The target was a YCII-related domain-containing protein from Tremellomycetes.

Target sequence: MPRFLCYCPDYPDSLEKRFSVRPQHLVAAKADLDSGVQSAQPPLCVHGVPFLPRIGTKQRDAVLPEGTPNIAGSFMIYRFDSIEECWARLKADVYWTAGVWDKERMEVEELIG

Starting antibody Fv, with heavy (H:) and light (L:) chains each numbered sequentially: VH: QVQLQHSGGGLEQPGGSLRISCAASGFTISYYAMSWVRQAPGKGLQWVSTISYDGSSTHYADSVRGRFTVSRDTSKNMVYLQMNSLRVEDTALYYCVKQNLYLDFWGQGTLVTVSS VL: DIQMTQSPATLSVSPGETVTLSCRASQSVHKYFAWYRHKAGQAPMILVSGTFGRASGAPARFSGSGYGTEFTLTITSLQSEDFAVYYCLQYLKYPSTFGQGTKVEVK

Predicted structure:
């Protein structure tokens, strides 16, 4: 099953919107990480992690409530039979439907192996 | 529907211990910070403690630090407040609160009375 | 610690009136404030926050504003359930701190 790199940066000023829907996203992300456990198959999600704003950007220096992670987007590696199925999963994510991920800057690439 | 059900309140003597509990339904506590807030008779609201969504950090008001411990059991969807070395000024109605940045949804509270 | 100071302490008003409650922080909390309504015998209810504006489920008659150290809650056309105690909260830094409360009572 092919693996896909998914680079999903957020729209500017979307961190608060991300937090408003983050619990729904985490439920789905956990399900993808745990997929295949019952069947002893590799999970759909190989890796998933949010990423920091770049040093020197306005967002990197934003004042946030204590204990709030400063997030500029999501990075995932997914297993699907095709790139079309990978995009379908990304477009079903609450971060897509609620307008957290910047649809114009998202990138998906098939990985070697 | 989101609900927070309290239990474990009651009467204790100064220096005693008590554990109060909060059962969550309608959401999974492992995706939210959970907080305790109290109100002493005739007083306003006072934040007491918070446990982070992943359980990796806890925070306490100075008045309870070292005496109270917030904890959770994600398999039971439960939050706990262990209160040791109780003082009369700990007498209050204790609320369990679901937190998403701020204190979002509150339970009805459980009364803790500390008196000789 | 950041102190939150509410004014007035008590407000006597009639149903249908519009009121504004005030809250002052001892140092800047940026937009990270919230307002709660607390009716006797019930749990406190979130009304507005600086992060999300009017909370889901809060009546449209509630609005909040402010940045830095000065914050307000406006209640238009007071209803019977609005005669209660109101608290502001800062959530920028631990310890999170409430104001001392404003009691809104019937005239």
């Amino acid at each position: 099953m092919p693996r896909f790199l998914c680079y999903c940066p957020d729209y500017p000023d979307s961190l608060e919107k991300r937090f408003s829907v983050r619990p729904q996203h985490l439920v789905a992300a956990k399900a993808d990480l745990d997929s295949g456990v019952q069947s002893a198959q590799p999970p759909l999600c190989v890796h998933g992690v949010p990423f920091l704003p770049r040093i020197g950007t306005k967002q990197r220096d934003a004042v946030l409530p204590e204990g709030t992670p400063n997030i500029a987007g999501s990075f995932m590696i997914y297993r699907f039979d095709s790139i079309e199925e990978c995009w379908a999963r990304l477009k079903a994510d609450v971060y897509w439907t609620a307008g957290v991920w910047d649809k114009e800057r998202m990138e998906v690439e098939e990985l070697i192996g | 529907q989101v609900q927070l059900q309290h239990s474990g309140g009651g009467l204790e003597q100064p220096g005693g211990s008590l554990r109060i509990s909060c059962a969550a339904s309608g959401f999974t506590i492992s995706y939210y910070a959970m907080s305790w807030v109290r109100q002493a008779p005739g007083k306003g609201l006072q934040w007491v403690s918070t446990i982070s969504y992943d359980g990796s950090s806890t925070h306490y008001a100075d008045s309870v630090r070292g005496r109270f411990t917030v904890s959770r059991d994600t398999s039971k969807n439960m939050v706990y407040l262990q209160m040791n070395s109780l003082r009369v000024e700990d007498t209050a109605l204790y609320y369990c609160v679901k937190q998403n940045l701020y204190l979002d949804f509150w339970g009805q509270g459980t009364l803790v009375t500390v008196s000789s | 610690d950041i102190q939150m100071t509410q004014s007035p302490a008590t407000l006597s008003v009639s149903p249908g009136e519009t009121v504004t409650l005030s809250c002052r922080a001892s140092q800047s909390v940026h937009k990270y404030f919230a307002w709660y309504r607390h009716k006797a015998g019930q749990a406190p209810m979130i009304l507005v926050s600086g992060t999300f504006g009017r909370a889901s489920g809060a009546p449209a008659r509630f609005s909040g504003s402010g940045y830095g150290t000065e914050f307000t809650l406006t209640i238009t056309s007071l209803q019977s359930e609005d005669f209660a105690v109101y608290y502001c909260l800062q959530y920028l830094k631990y310890p999170s701190t409430f104001g001392q409360g404003t009691k809104v009572e019937v005239k």

All structures and binding effects here are model predictions, and experiments might show otherwise.

For the first candidate, L:Y94L, the predicted binding verdict was unfavorable. In CDR-L3, leucine kept both the backbone hydrogen bond and the packing that tyrosine had made with target Glu66. The aromatic ring may have fitted better, but the contacts did not explain the difference.

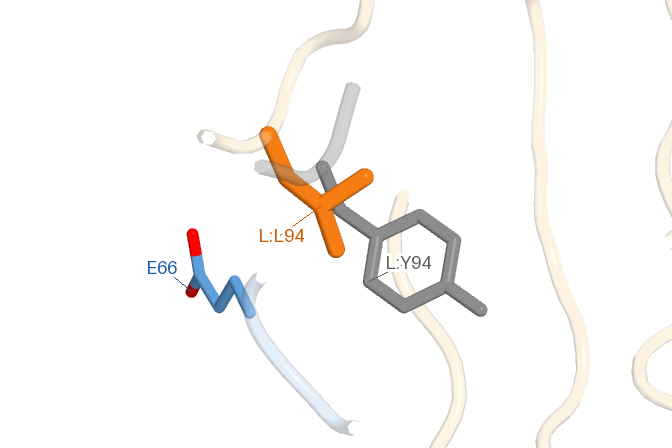
L:Y94L beside target Glu66, with the old side chain gray, the new one orange and the target blue. These views use one predicted model apiece and draw its polar contacts as dashes; only those that persist from model to model count as bonds in the text.

The candidate H:L101Q + L:Y32F was predicted to bind more loosely than the best design so far. Glutamine in CDR-H3 lay against target Pro65, whereas leucine had touched Phe19. Phenylalanine in CDR-L1 still covered target Val63, Leu64 and Pro65 but lacked the hydroxyl to bond with the Val63 backbone. Either loss could have mattered.

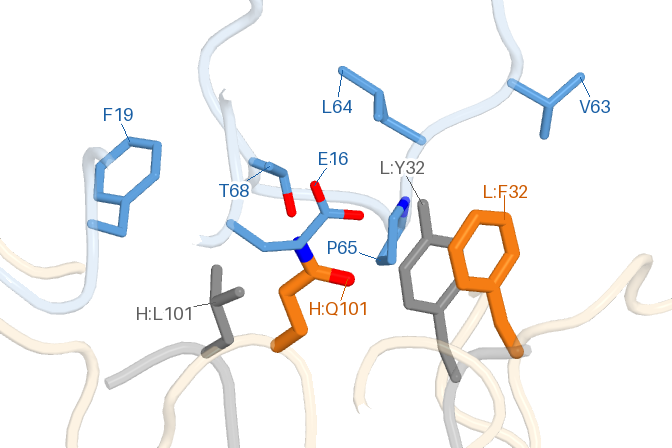
H:L101Q + L:Y32F with target Glu16, Phe19, Val63, Leu64, Pro65 and Thr68.

With H:Y53E, the binder appeared in the model to bind more tightly. This CDR-H2 position exchanged a hydrogen bond to target Arg22 for a salt bridge, suggesting that a carboxylate suited the positive guanidinium better than a neutral hydroxyl. The edit was carried forward.

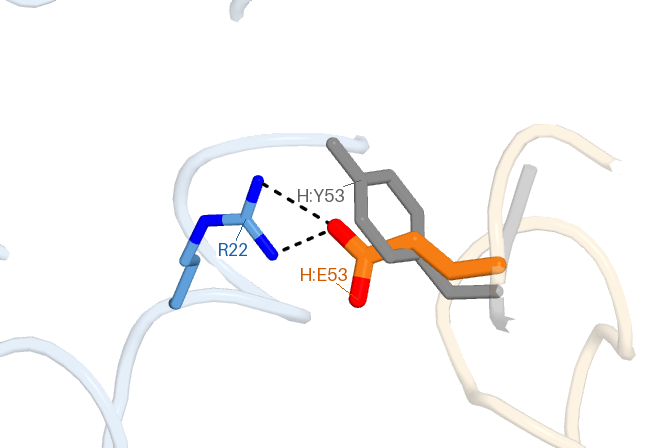
H:Y53E beside target Arg22.

Once H:E53Y + L:Y94P was introduced, predicted binding became much weaker. The restored tyrosine only grazed target Gly67, and the Arg22 salt bridge was gone. Proline still touched target Glu66 but lost the backbone hydrogen bond, consistent with its lack of an amide hydrogen. This probably compounded the cost of the reversion.

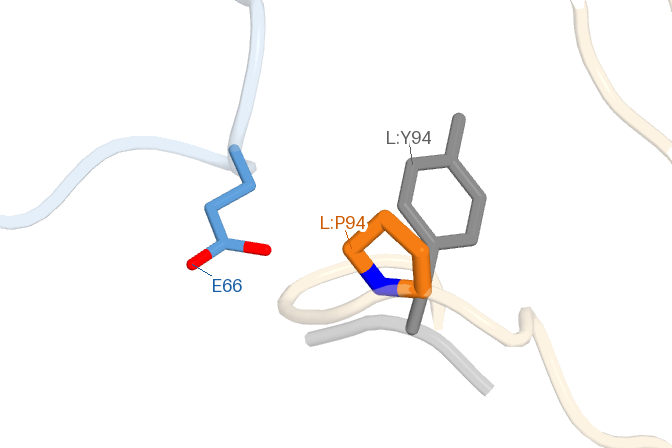
L:Y94P beside target Glu66.

The computed verdict on L:L92Y + L:K93G was strongly unfavorable. In CDR-L3, L:Leu92 had bonded backbone to backbone with target Glu66, which L:Lys93 only brushed. The candidate could not be placed reliably on the target, so its contacts were unknown. Glycine may have loosened the loop, or tyrosine crowded it.

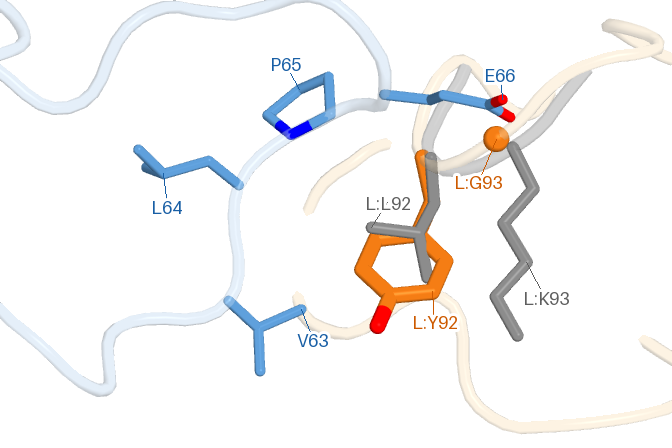
L:L92Y + L:K93G laid onto the earlier design's pose, with target Val63, Leu64, Pro65 and Glu66.

L:T51K likely loosened binding, according to the prediction. Lysine in CDR-L2 retained threonine's packing against target Glu16 and added a salt bridge, so the contacts alone did not account for the decline. L:Lys31 already paired with that glutamate, and another long, positive side chain may have been hard to accommodate.

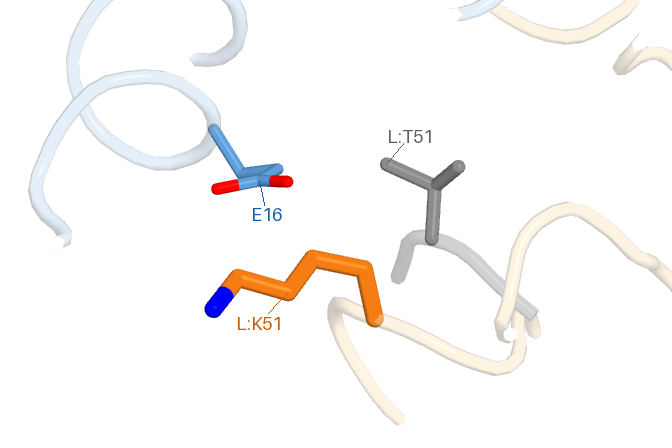
L:T51K beside target Glu16.

With L:S96T, the modelled binder appeared to hold the target about as tightly as before. Neither serine nor threonine at this CDR-L3 position touched the target consistently, and the edit was not retained.

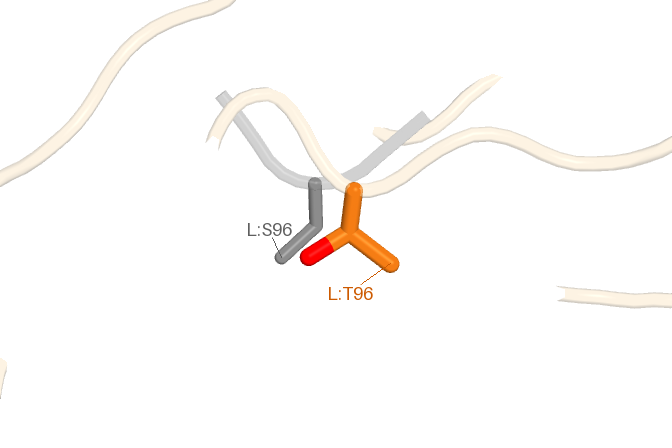
L:S96T, with no target residue near enough to be drawn.

Introducing L:Y32W + L:Y91F made the binder neither tighter nor weaker in the prediction. Tryptophan, whose ring NH can donate a hydrogen bond, preserved the bond to the target Val63 backbone, while its packing shifted from Val63 toward Glu16 and persisted at Leu64 and Pro65. Phenylalanine in CDR-L3 still met target Pro65, suggesting that the ring mattered more than the hydroxyl. The pair was set aside.

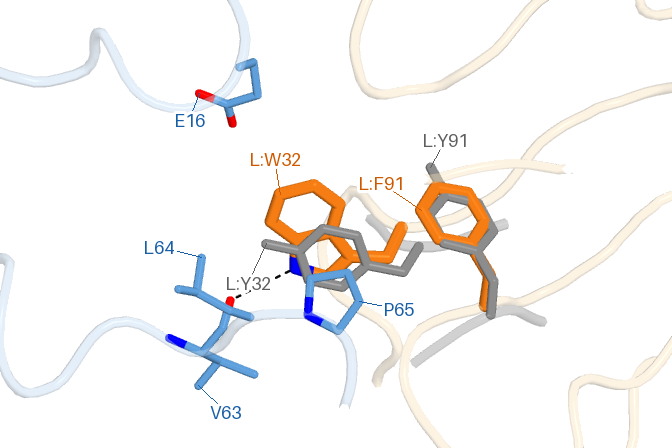
L:Y32W + L:Y91F with target Glu16, Val63, Leu64 and Pro65.

For H:Y31R + L:Y91W, the predicted verdict was strongly unfavorable. Arginine in CDR-H1 kept tyrosine's contact with target Leu26 but lost Val27. Tryptophan stayed against target Pro65, while L:Tyr32 lost its packing with Val63 and H:Leu101 with Thr68. A charge on a hydrophobic patch and an oversized ring were both plausible causes.

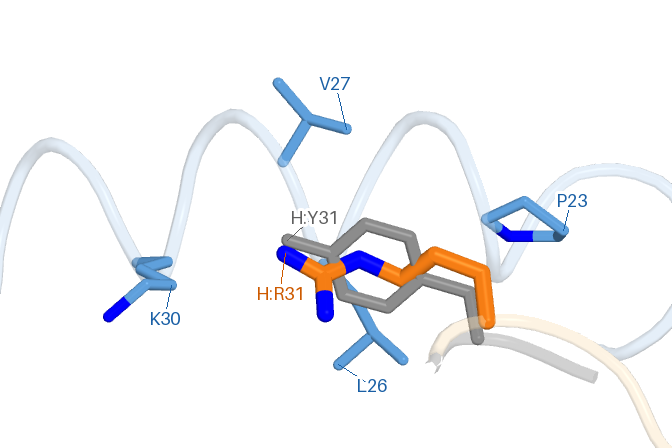
H:Y31R with target Pro23, Leu26, Val27 and Lys30.

H:Y31F was computed to be on par with the best design so far and was not kept. Phenylalanine rested on target Leu26 and Val27 as tyrosine had, implying that the hydroxyl contributed little on this nonpolar helical surface.

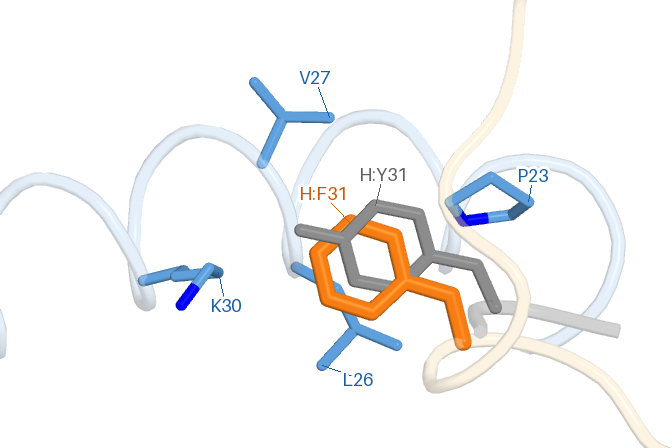
H:Y31F with target Pro23, Leu26, Val27 and Lys30.

With L:H30Y + L:T51E, the binder was expected to bind far less tightly. Tyrosine in CDR-L1 maintained histidine's contact with target Val63, whereas the new glutamate put a negative charge close to target Glu16. Repulsion was the likelier explanation, although neither edit was examined alone.

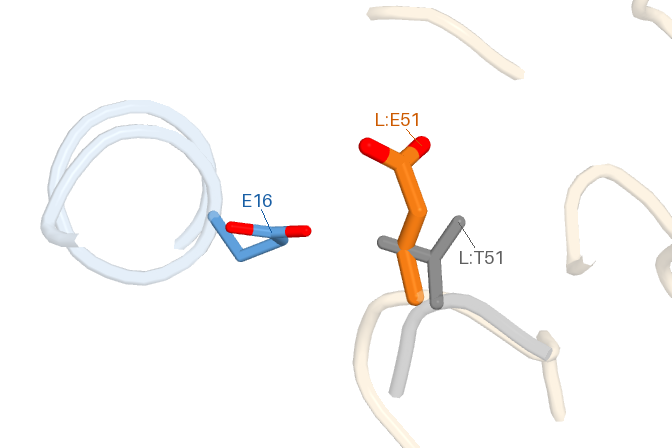
L:T51E beside target Glu16.

Once H:L103P + L:S96T was introduced, the design became a tighter predicted binder, and both edits were carried forward. Neither position made lasting target contact before or after, leaving the gain unexplained at the interface. Because L:S96T alone had been neutral, the proline was the likelier contributor, perhaps by restraining CDR-H3.

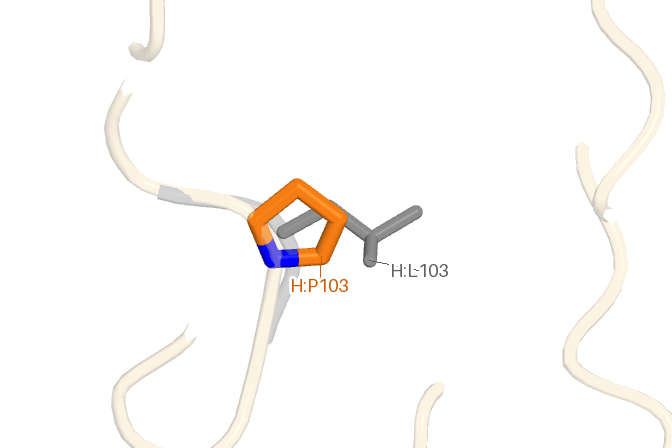
H:L103P, with no target residue near enough to be drawn.

The predicted verdict on H:Y31V was favorable, and the edit was kept. In the best design so far, tyrosine had reached target Leu26, Val27 and Lys30; valine retained Leu26 and Val27 and touched Pro23 instead of Lys30. A compact, branched side chain apparently fitted this hydrophobic patch better than either aromatic ring.

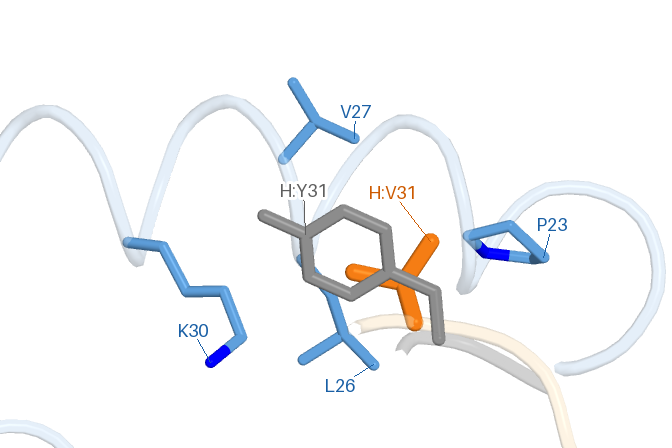
H:Y31V with target Pro23, Leu26, Val27 and Lys30.

H:L101F was modelled as a looser binder than the best design so far. Leucine had by then only skimmed target Phe19 and Thr68, whereas phenylalanine pressed against both and against Pro65. The added contact brought no benefit, possibly because the ring disturbed the fit of neighboring loops.

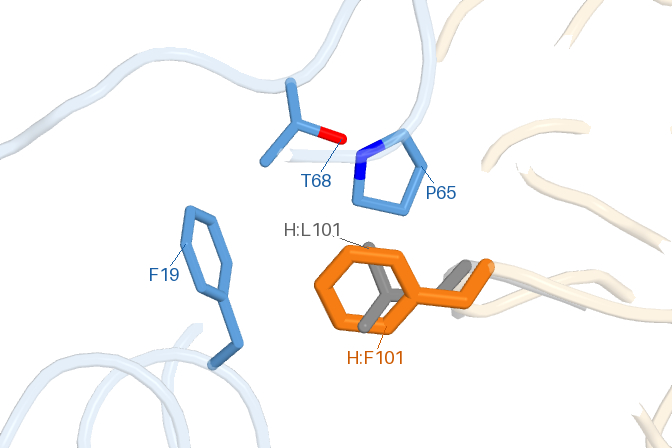
H:L101F with target Phe19, Pro65 and Thr68.

With L:K31H + L:L92N, predicted binding appeared just as tight, and the pair was not adopted. Histidine in CDR-L1 replaced lysine's salt bridge to target Glu16 with a hydrogen bond, which seemed an adequate substitute in this pairing. Asparagine preserved the link to target Glu66, which involved only backbone atoms.

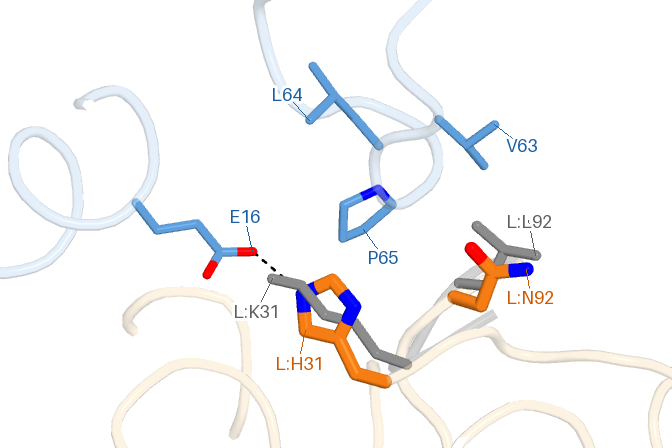
L:K31H + L:L92N with target Glu16, Val63, Leu64 and Pro65.

After H:N100D was introduced, the computed binding weakened. Asparagine in CDR-H3 had hydrogen-bonded to the target Phe19 backbone and lain against Pro23; aspartate retained only a glancing contact with Phe19. The amide had probably donated to a backbone carbonyl, which a charged carboxylate cannot do.

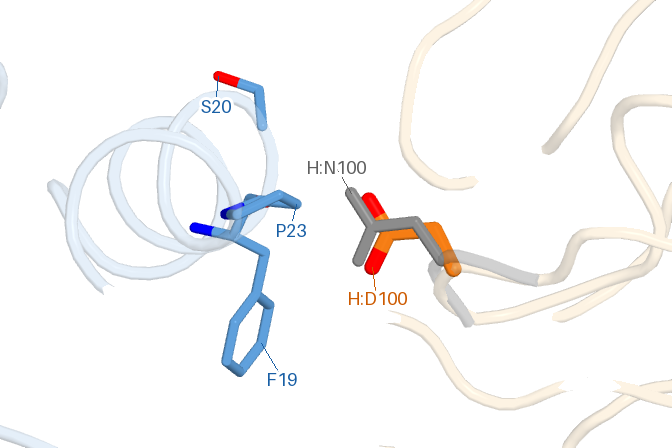
H:N100D with target Phe19, Ser20 and Pro23.

For H:Y32W + L:F52K, the modelled verdict was strongly unfavorable. Tryptophan in CDR-H1 extended from target Pro23 onto Phe19 and Ser20, which L:Phe52 in CDR-L2 had covered, while lysine lay against Glu16 instead. CDR-H3 gained contacts with target Glu16 and Phe19, but H:Val31 lost Leu26 and Val27, and H:Glu53 lost its Arg22 salt bridge. The binder seemed to have shifted, though neither edit could be singled out.

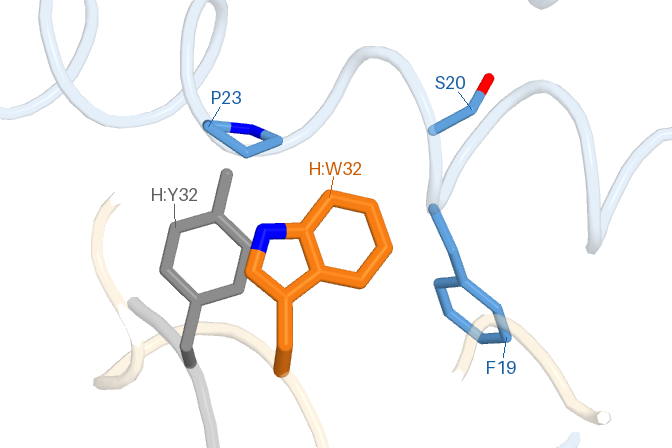
H:Y32W with target Phe19, Ser20 and Pro23.

H:T28S + L:L92K was predicted to be on par with the best design so far and was not kept. Serine in CDR-H1 gave up threonine's marginal contact with target Val27. Lysine maintained the backbone bond to target Glu66 and added packing against Val63, again suggesting latitude in this side chain.

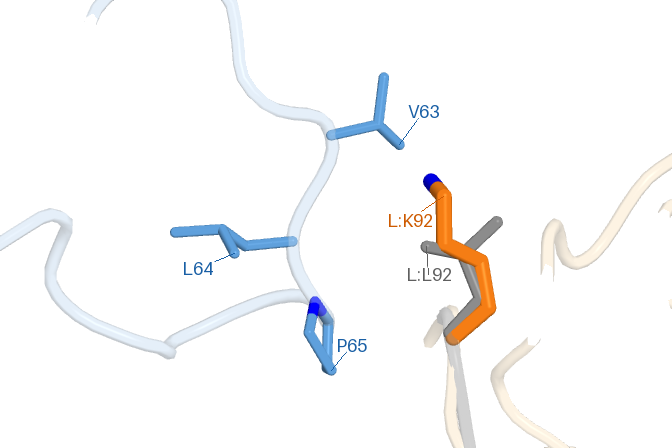
L:L92K with target Val63, Leu64 and Pro65.

The best design overall carried H:Y31V + H:Y53E + H:L103P + L:S96T. It was predicted to bind far better than the starting Fv, with a confidently modelled interface.

Final sequence: VH: QVQLQHSGGGLEQPGGSLRISCAASGFTISVYAMSWVRQAPGKGLQWVSTISEDGSSTHYADSVRGRFTVSRDTSKNMVYLQMNSLRVEDTALYYCVKQNLYPDFWGQGTLVTVSS VL: DIQMTQSPATLSVSPGETVTLSCRASQSVHKYFAWYRHKAGQAPMILVSGTFGRASGAPARFSGSGYGTEFTLTITSLQSEDFAVYYCLQYLKYPTTFGQGTKVEVK

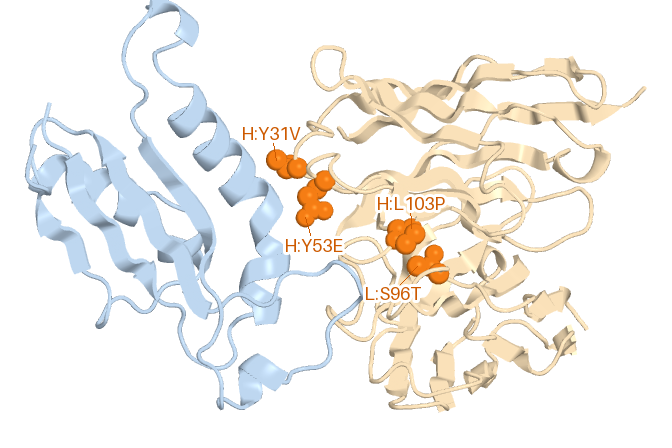
The final complex, with the target pale blue, the binder pale orange and side chains differing from the start as orange spheres.

On the target's helical surface, the predictions favored a compact hydrophobic residue, H:Val31, against Pro23, Leu26 and Val27; an acidic H:Glu53 opposite Arg22; and a neutral donor, H:Asn100, at the Phe19 backbone. The rings of H:Tyr32 and L:Phe52 covered target Pro23 and Phe19/Ser20, respectively. Target Glu16 was best served by a positive or hydrogen-bonding partner at L:31 and the small threonine at L:51.

Along the target loop from Val63 to Glu66, where L:His30 also met Val63, they favored an aromatic donor at L:32, a tyrosine-sized ring at L:91, tyrosine at L:94, and intact backbone bonds from L:92 and L:94 to Glu66. Away from direct contact, proline at H:103 appeared helpful.

The predictions argued against a long, charged residue at L:51, aspartate at H:100, phenylalanine at H:101 and leucine at L:94. With less certainty, since they came only in pairs, they also disfavored arginine at H:31, tryptophan at H:32 or L:91, lysine at L:52, glycine at L:93 and proline at L:94. Additional contacts did not by themselves improve predicted binding.